# Tuning a nanobody against restriction endonuclease subunit S

The starting design was a 118-residue nanobody set against a bacterial restriction endonuclease subunit S, possibly a single domain of that protein.

Target sequence: MYPSVVELRESIYYYAWVQRKLTEVVSISAGGDVDKTKLTEEGEYPVLANALTNSGIVGYYDSYKVEAPAVTVTGRGDVGHAVARHVNFTPVVRLLSLKSDVLDADFLANMLNQTNILVESTGVPQLTAPQLGSYKISYPNFNEQTKIGQLLNAFDNLIAANQKHRIIML

Starting binder: QVQLVESGGGLVRPGGSLRLSCAASGSTDGIDIMGWYRQAPGKQRELVARIFSFGFTDYADSVKGRFTISRDNAKNAVYLQMNSLKPEDTAVYYCNAVTNDEDADQYWGQGTQVTVSS

Computed backbone of the complex, before any changes:
């Protein structure tokens, strides 16, 4: 007996990419003020701001506010730069933090960097949590996300694979 | 509500130095980030350097080691010391300020021309 059209469609959805508003699949928060009395030049937990150098690390605390994995996105200055975080951290200067049970952090960061939400460093509007949450993201199952994220990180590290960073969109 | 006034631009030979100044006035409470961007003809505006209210500095790779940004919080002023200038540094330099409120308002100066030419 052949499966019904509905059963075939459901099977296809399990292997196909789905599209959702970002706010449906992540939680987004903004970092607070920096506490200079706790800030050190070295330490266990990075303090992250809207800086592009040193992966956004502006210092360290001996505690953290956000558990990894997560993605940080710049919302001020050079807006829309996404970085996957695999160490617990404290976001400051209203740095946006994204947490998800559905999306792999490396996949999510790479997808965000490939969208038009990335604004060049030419002087730009802010990016707020509601604005970021309104964007749509397409993704496969979690295992495929993990493989894609690792592959794209490897291409970024090789520098020579710039044009291949769009493999997941094809 | 914030006005930014730049000064210190000009013409200089390669290898020379310039110091840019920017003073903020108006509602300057809550300014968190101050810095400099530049734009050459036909190119996009790019970050040069910025400094946070807590003292952290962030430089473009192309200027690191040659330019030094500093900030006087009491005067609400930011400075850019530009040493070892190259023809590639020729651009209009814009002062920028960003507040730490939820609206994250940005303010721009009118720009000052820097020309590095033999």

Residues are numbered sequentially along each chain, without an antibody scheme. In the binder's CDR2, Phe52, Phe54 and Phe56 covered a largely nonpolar target surface that included Val34, Leu39, Ala51, Val58 and Val93, while the binder's Arg50 and Asp58 added polar contacts. CDR3 relied mostly on its backbone, hydrogen-bonding to the target's loop residues Arg76, Arg94 and Gln126. All structures and outcomes here were computed, and none was checked by experiment.

## 1. R50S+S53R

In CDR2, Arg50 formed a salt bridge with target Asp78 and a hydrogen bond to the backbone of target Asn50, while Ser53 grazed target Lys36. The R50S+S53R variant was predicted to bind less strongly and was dropped. It could not be placed reliably. Losing the arginine's bonds may have hurt, but so may putting a positive charge near target Lys36.

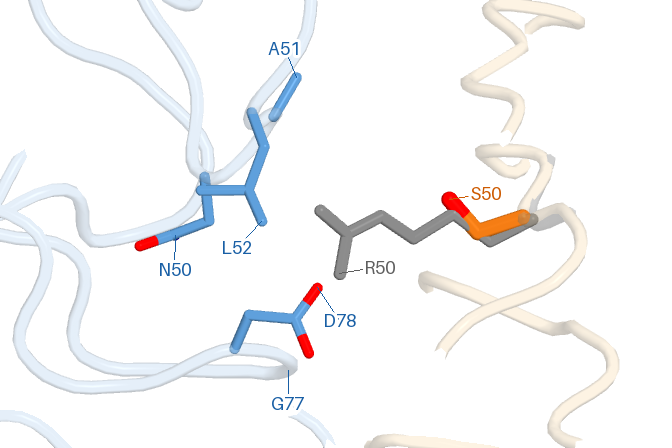
R50S is laid onto the earlier pose, with the old side chain gray, the new one orange and target residues, including Asn50 and Asp78, blue. In every panel, a dashed line is a polar contact in that particular model; some don't hold up in repeat predictions, and the text doesn't count them.

## 2. F52Y+E102G

Binder Phe52 rested on target Ala49, Ala51 and Val93, and Glu102 in CDR3 brushed target Arg76, Arg94, Gln126 and Thr128. According to the model, F52Y+E102G likely diminished binding, so it was set aside. No dependable pose emerged. A hydroxyl on a nonpolar surface or a looser CDR3 could each have been responsible.

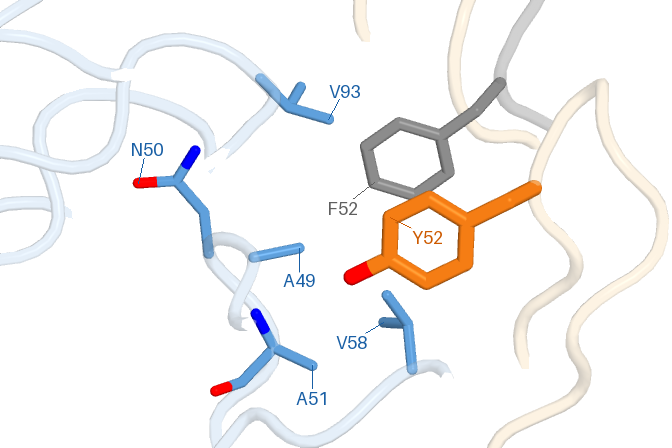
F52Y is shown with target Ala49, Ala51 and Val93.

## 3. D103N

Asp103 in CDR3 hydrogen-bonded through its backbone to target Gln126. The prediction classed D103N as roughly affinity-neutral, and the starting design remained the running best. Asparagine kept the bond, although binder Val98 lost its packing against target Arg76. A backbone interaction plausibly had little need of the side chain's charge.

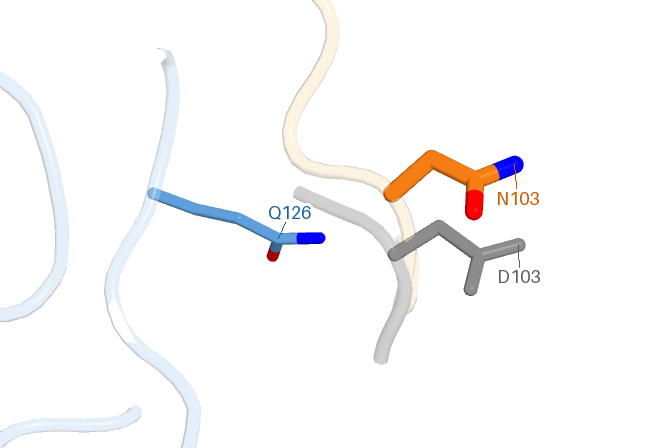
D103N is shown beside target Gln126.

## 4. V98I

Val98 in CDR3 lay against target Arg76. Against the running best, V98I was predicted to leave binding about unchanged, and it was not kept. Isoleucine only skimmed target Gly77, and binder Gln106 lost its hydrogen bond to the backbone of target Val124. The extra carbon apparently found nothing useful to fill.

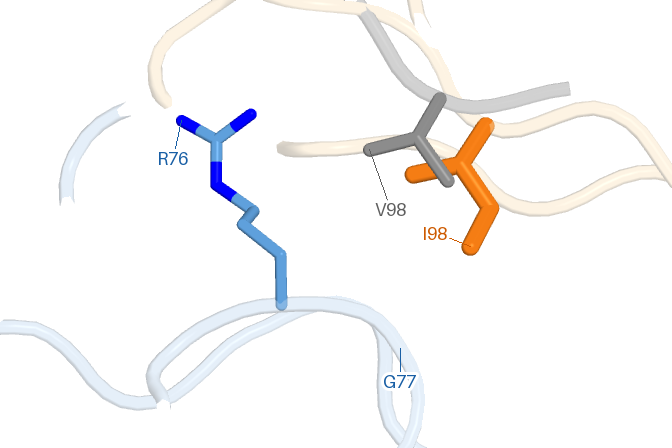
V98I is shown with target Arg76 and Gly77.

## 5. F54I

Phe54 in CDR2 contacted target Val34, Lys36, Leu39, Val58 and Val93. F54I was modelled as probably a worse binder and was discarded. Its placement was uncertain, but a shorter, branched side chain may have been unable to span the patch that the ring covered.

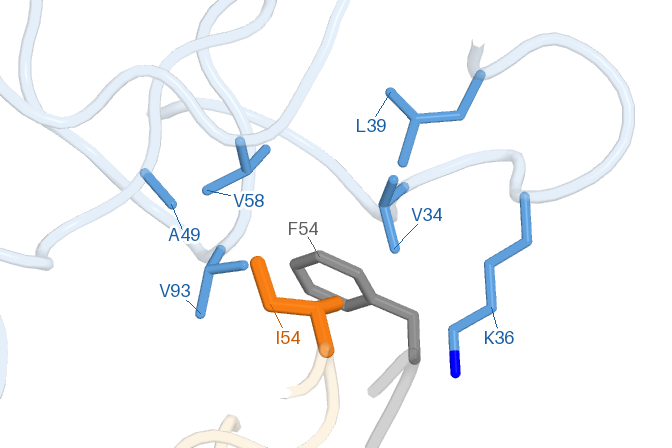
F54I is shown among target Val34, Lys36, Leu39, Val58 and Val93.

## 6. F52I

This replacement removed the binder ring that lay on target Ala49, Ala51 and Val93. By computation, the F52I variant probably bound less strongly, so phenylalanine stayed. There was no trustworthy pose to inspect. Since isoleucine is also hydrophobic, the result suggested that size or flatness mattered here.

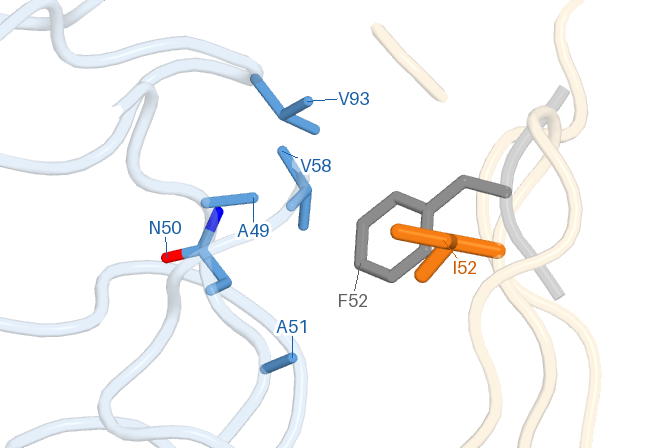
F52I is shown with target Ala49, Ala51 and Val93.

## 7. T99V

Thr99 in CDR3 used its backbone to hydrogen-bond to target Arg76. The model indicated that T99V likely weakened binding, and it was rejected. The mutant had no reliable pose, and the earlier contact did not explain the loss, since valine offers the same backbone. Perhaps the threonine hydroxyl helped shape the loop.

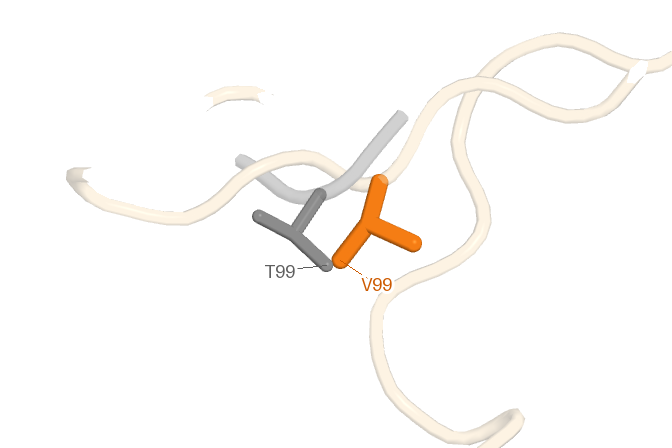
T99V is shown with no target residue near enough to draw.

## 8. D58E

Asp58 in CDR2 sat against target Ala51 and Thr53, hydrogen-bonding to the target's Leu52 and Thr53 backbone and Thr53 side chain. D58E was classed as affinity-enhancing in the prediction and became the running best. Glutamate made the same contacts, so these alone did not explain the gain. Its longer reach may have allowed more relaxed bond geometry.

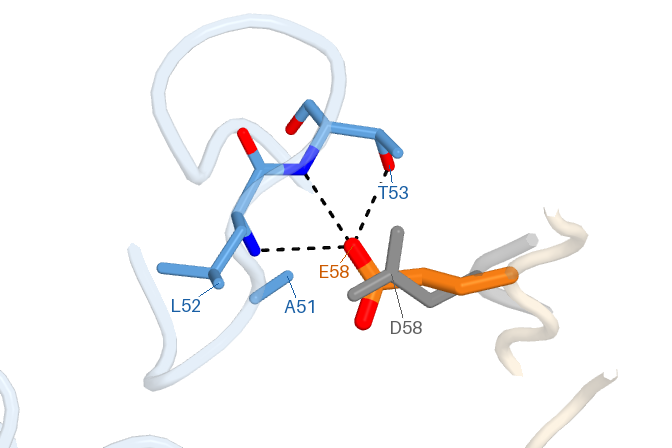
D58E is shown with target Ala51, Leu52 and Thr53.

## 9. F52D+N100R

In the new running best, binder Phe52 leaned on target Ala51, and Asn100 in CDR3 on target Arg94. F52D+N100R was predicted to leave a far poorer binder and was abandoned. No convincing pose was found. A carboxylate on a nonpolar surface and an arginine beside another arginine were both plausible liabilities.

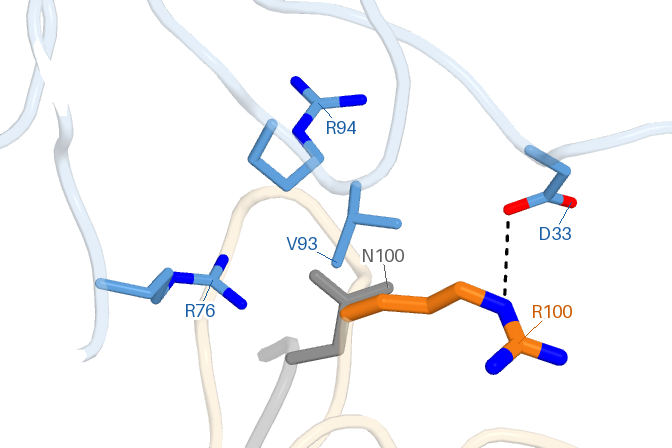
N100R is shown with target Asp33, Arg76, Val93 and Arg94.

## 10. D32E

Asp32 in CDR1 only just reached target Val93. The model marked D32E as probably a better binder, and it was carried forward with D58E. Glutamate now packed against that valine, suggesting that the added methylene supplied useful nonpolar contact without changing the charge.

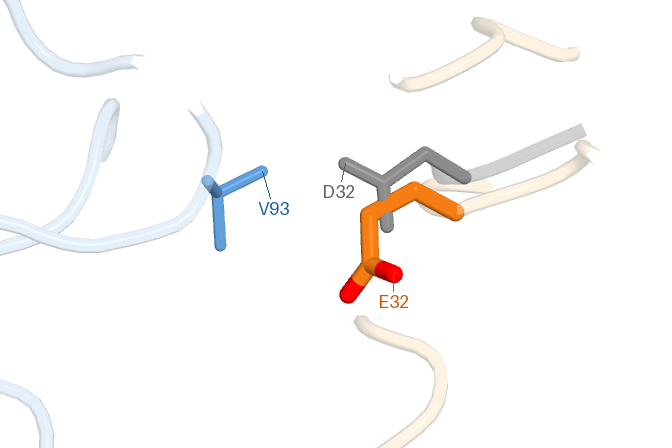
D32E is shown beside target Val93.

## 11. N96F

Asn96 in CDR3 had no persistent contact with the target. The N96F variant was predicted to bind less strongly and was not adopted. Phenylalanine found no steady partner either, although binder Ala104 gained a backbone hydrogen bond to target Gln126. The large ring may have been costly to accommodate with no target packing in return.

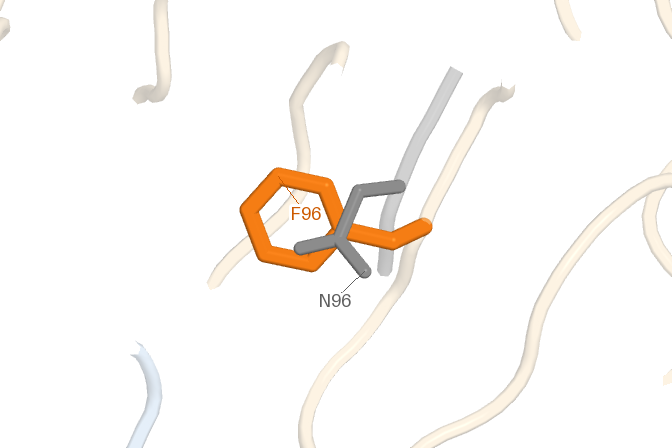
N96F is shown with no target residue within drawing range.

## 12. D103E+A104G

In CDR3, Asp103 bonded through its backbone to target Gln126, and Ala104 rested against target Arg76 and Gln126. From what the model said, D103E+A104G likely enhanced binding, and both joined the running best. Glutamate kept the bond, while glycine only brushed target Arg76, Pro125 and Gln126. The contacts offered no clear explanation. Glycine may have eased the loop's conformation, but neither replacement was tried alone.

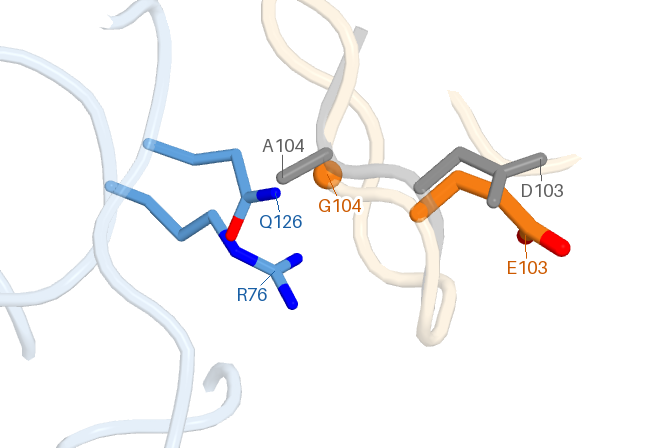
D103E+A104G is shown with target Arg76 and Gln126.

## 13. E58Q+G104Y

Binder Glu58 held the target loop from Ala51 to Thr53, and binder Gly104 lightly touched target Arg76, Pro125 and Gln126. The computed verdict on E58Q+G104Y was strongly affinity-reducing, and the pair was dropped. The mutant could not be positioned with confidence. A neutral amide might have weakened the hydrogen bonds, or tyrosine might have crowded CDR3.

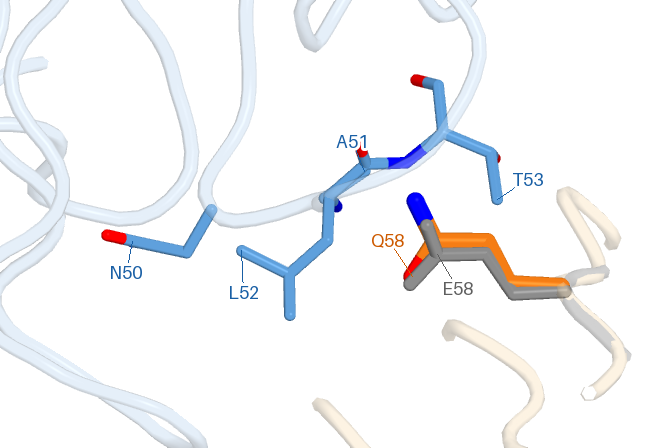
E58Q is laid onto the earlier pose beside target Asn50, Ala51, Leu52 and Thr53.

## 14. N96F

With D103E+A104G in place, binder Asn96 still lacked a steady target partner. Against this running best, N96F was predicted to give a poorer binder and was left out. The ring made no lasting target contact. Binder Arg50 gained a hydrogen bond to the backbone of target Asn50, while binder Phe56 lost its packing on target Ala51. Again the added bulk seemed to earn nothing.

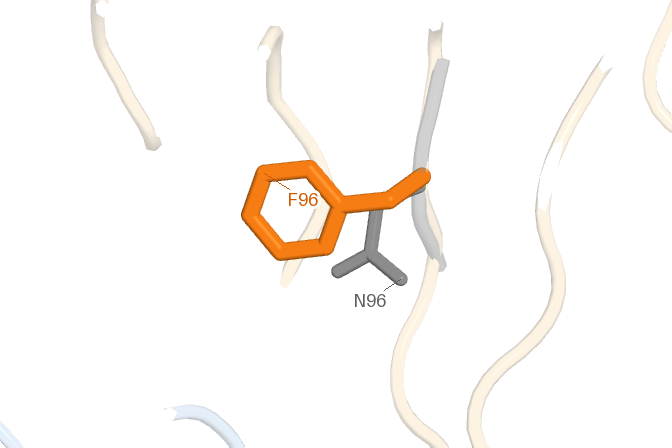
N96F is shown without target residues, none being close enough.

## 15. E32I+F54A

Binder Glu32 lay on target Val93, and binder Phe54 on target Val34, Lys36, Leu39 and Val58. E32I+F54A was modelled as a much worse binder and was discarded. No credible pose resulted. Removing the ring was a likely cause, consistent with F54I, although a contribution from E32I could not be excluded.

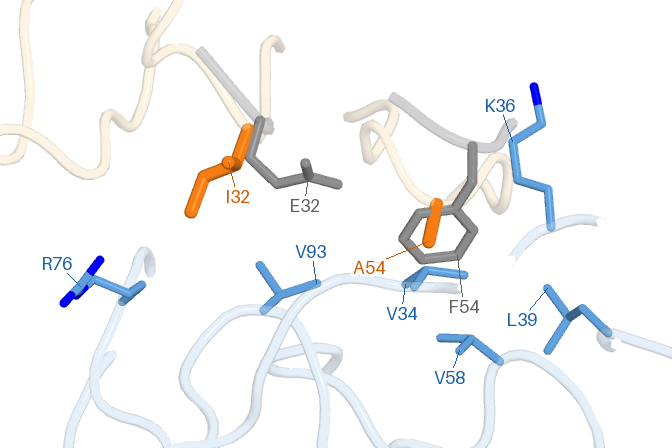
E32I+F54A is laid onto the earlier pose among target Val34, Lys36, Leu39, Val58 and Val93.

## 16. F56Q+V98E

Phe56 in CDR2 contacted target Ala51 and Val58, and Val98 in CDR3 contacted target Arg76. The F56Q+V98E variant was predicted to bind more strongly and became the running best. Gln56 settled against target Ala51 and Thr53, while Glu98 lay against target Val124 and hydrogen-bonded to target Gln126.

The changes spread further. Binder Ile33 gained packing with target Arg76, and framework residues Tyr37 and Arg45 gained, respectively, packing with target Val124 and a hydrogen bond to the backbone of target Thr122. Target Asp78 lost its hydrogen bond to binder Tyr37 and its salt bridge to binder Arg50, and binder Phe52 left target Val93. The nanobody appeared to have reseated itself, which could not be credited to either replacement alone.

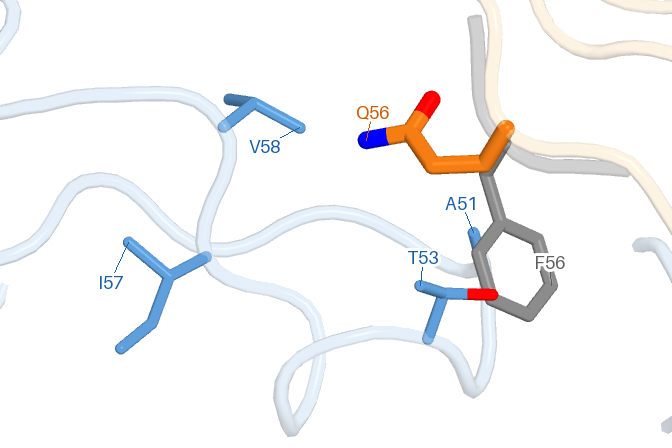
F56Q is shown with the old binder laid onto the new pose, near target Ala51, Thr53, Ile57 and Val58.

## 17. N96F

Binder Asn96 now grazed target Val124. According to the model, N96F likely enhanced binding, and it was kept. The ring packed against that valine, and binder Glu102 gained a backbone hydrogen bond to target Arg76. Binder Arg45 lost its bond to target Thr122, and binder Glu98 and Gln106 lost packing with target Val124 and Gly123, respectively. The same replacement had twice been unfavorable when it touched nothing steadily, so F56Q+V98E had probably brought a nonpolar partner within reach.

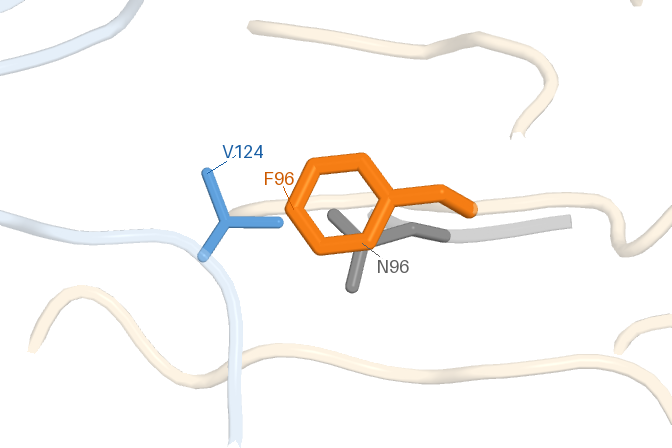
N96F is shown beside target Val124.

## The final design and what the target wants

The overall best carried D32E+F56Q+D58E+N96F+V98E+D103E+A104G. It was predicted to be a far better binder than the start, with a confidently modelled interface.

Final binder: QVQLVESGGGLVRPGGSLRLSCAASGSTDGIEIMGWYRQAPGKQRELVARIFSFGQTEYADSVKGRFTISRDNAKNAVYLQMNSLKPEDTAVYYCFAETNDEEGDQYWGQGTQVTVSS

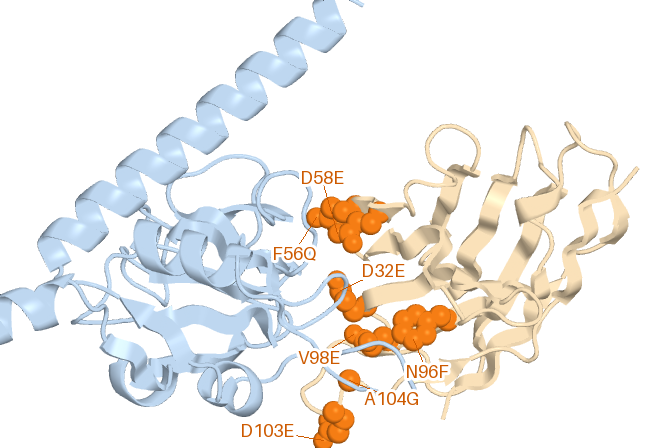
The whole final complex is shown with the target pale blue, the binder pale orange and side chains that differ from the start as orange spheres.

In CDR2, the predictions favored phenylalanine at binder position 54, over target Val34, Lys36, Leu39 and Val58, and at position 52, against target Asn50 and Ala51. They preferred glutamate to aspartate at binder position 58, bonding to the backbone of target Leu52, and at position 32 in CDR1, reaching target Val93.

In CDR3, they favored a backbone able to hydrogen-bond to target Arg76 and Gln126, with binder Thr99 retained and Glu103 and Gly104 taken together. Binder Gln56 and Glu98 were likewise favored as a pair, and only after their arrival was Phe96 rewarded, joining binder Tyr37, Gln106 and Trp108 around target Val124.

The predictions argued against shrinking the binder's side chains at 52 or 54, removing the hydroxyl at 99, or adding a ring with no target surface in reach. Less certainly, because these changes came only in pairs, they also discouraged replacing binder Arg50, neutralizing binder Glu58, placing tyrosine at 104, and adding arginine near the target's Lys36 or Arg94.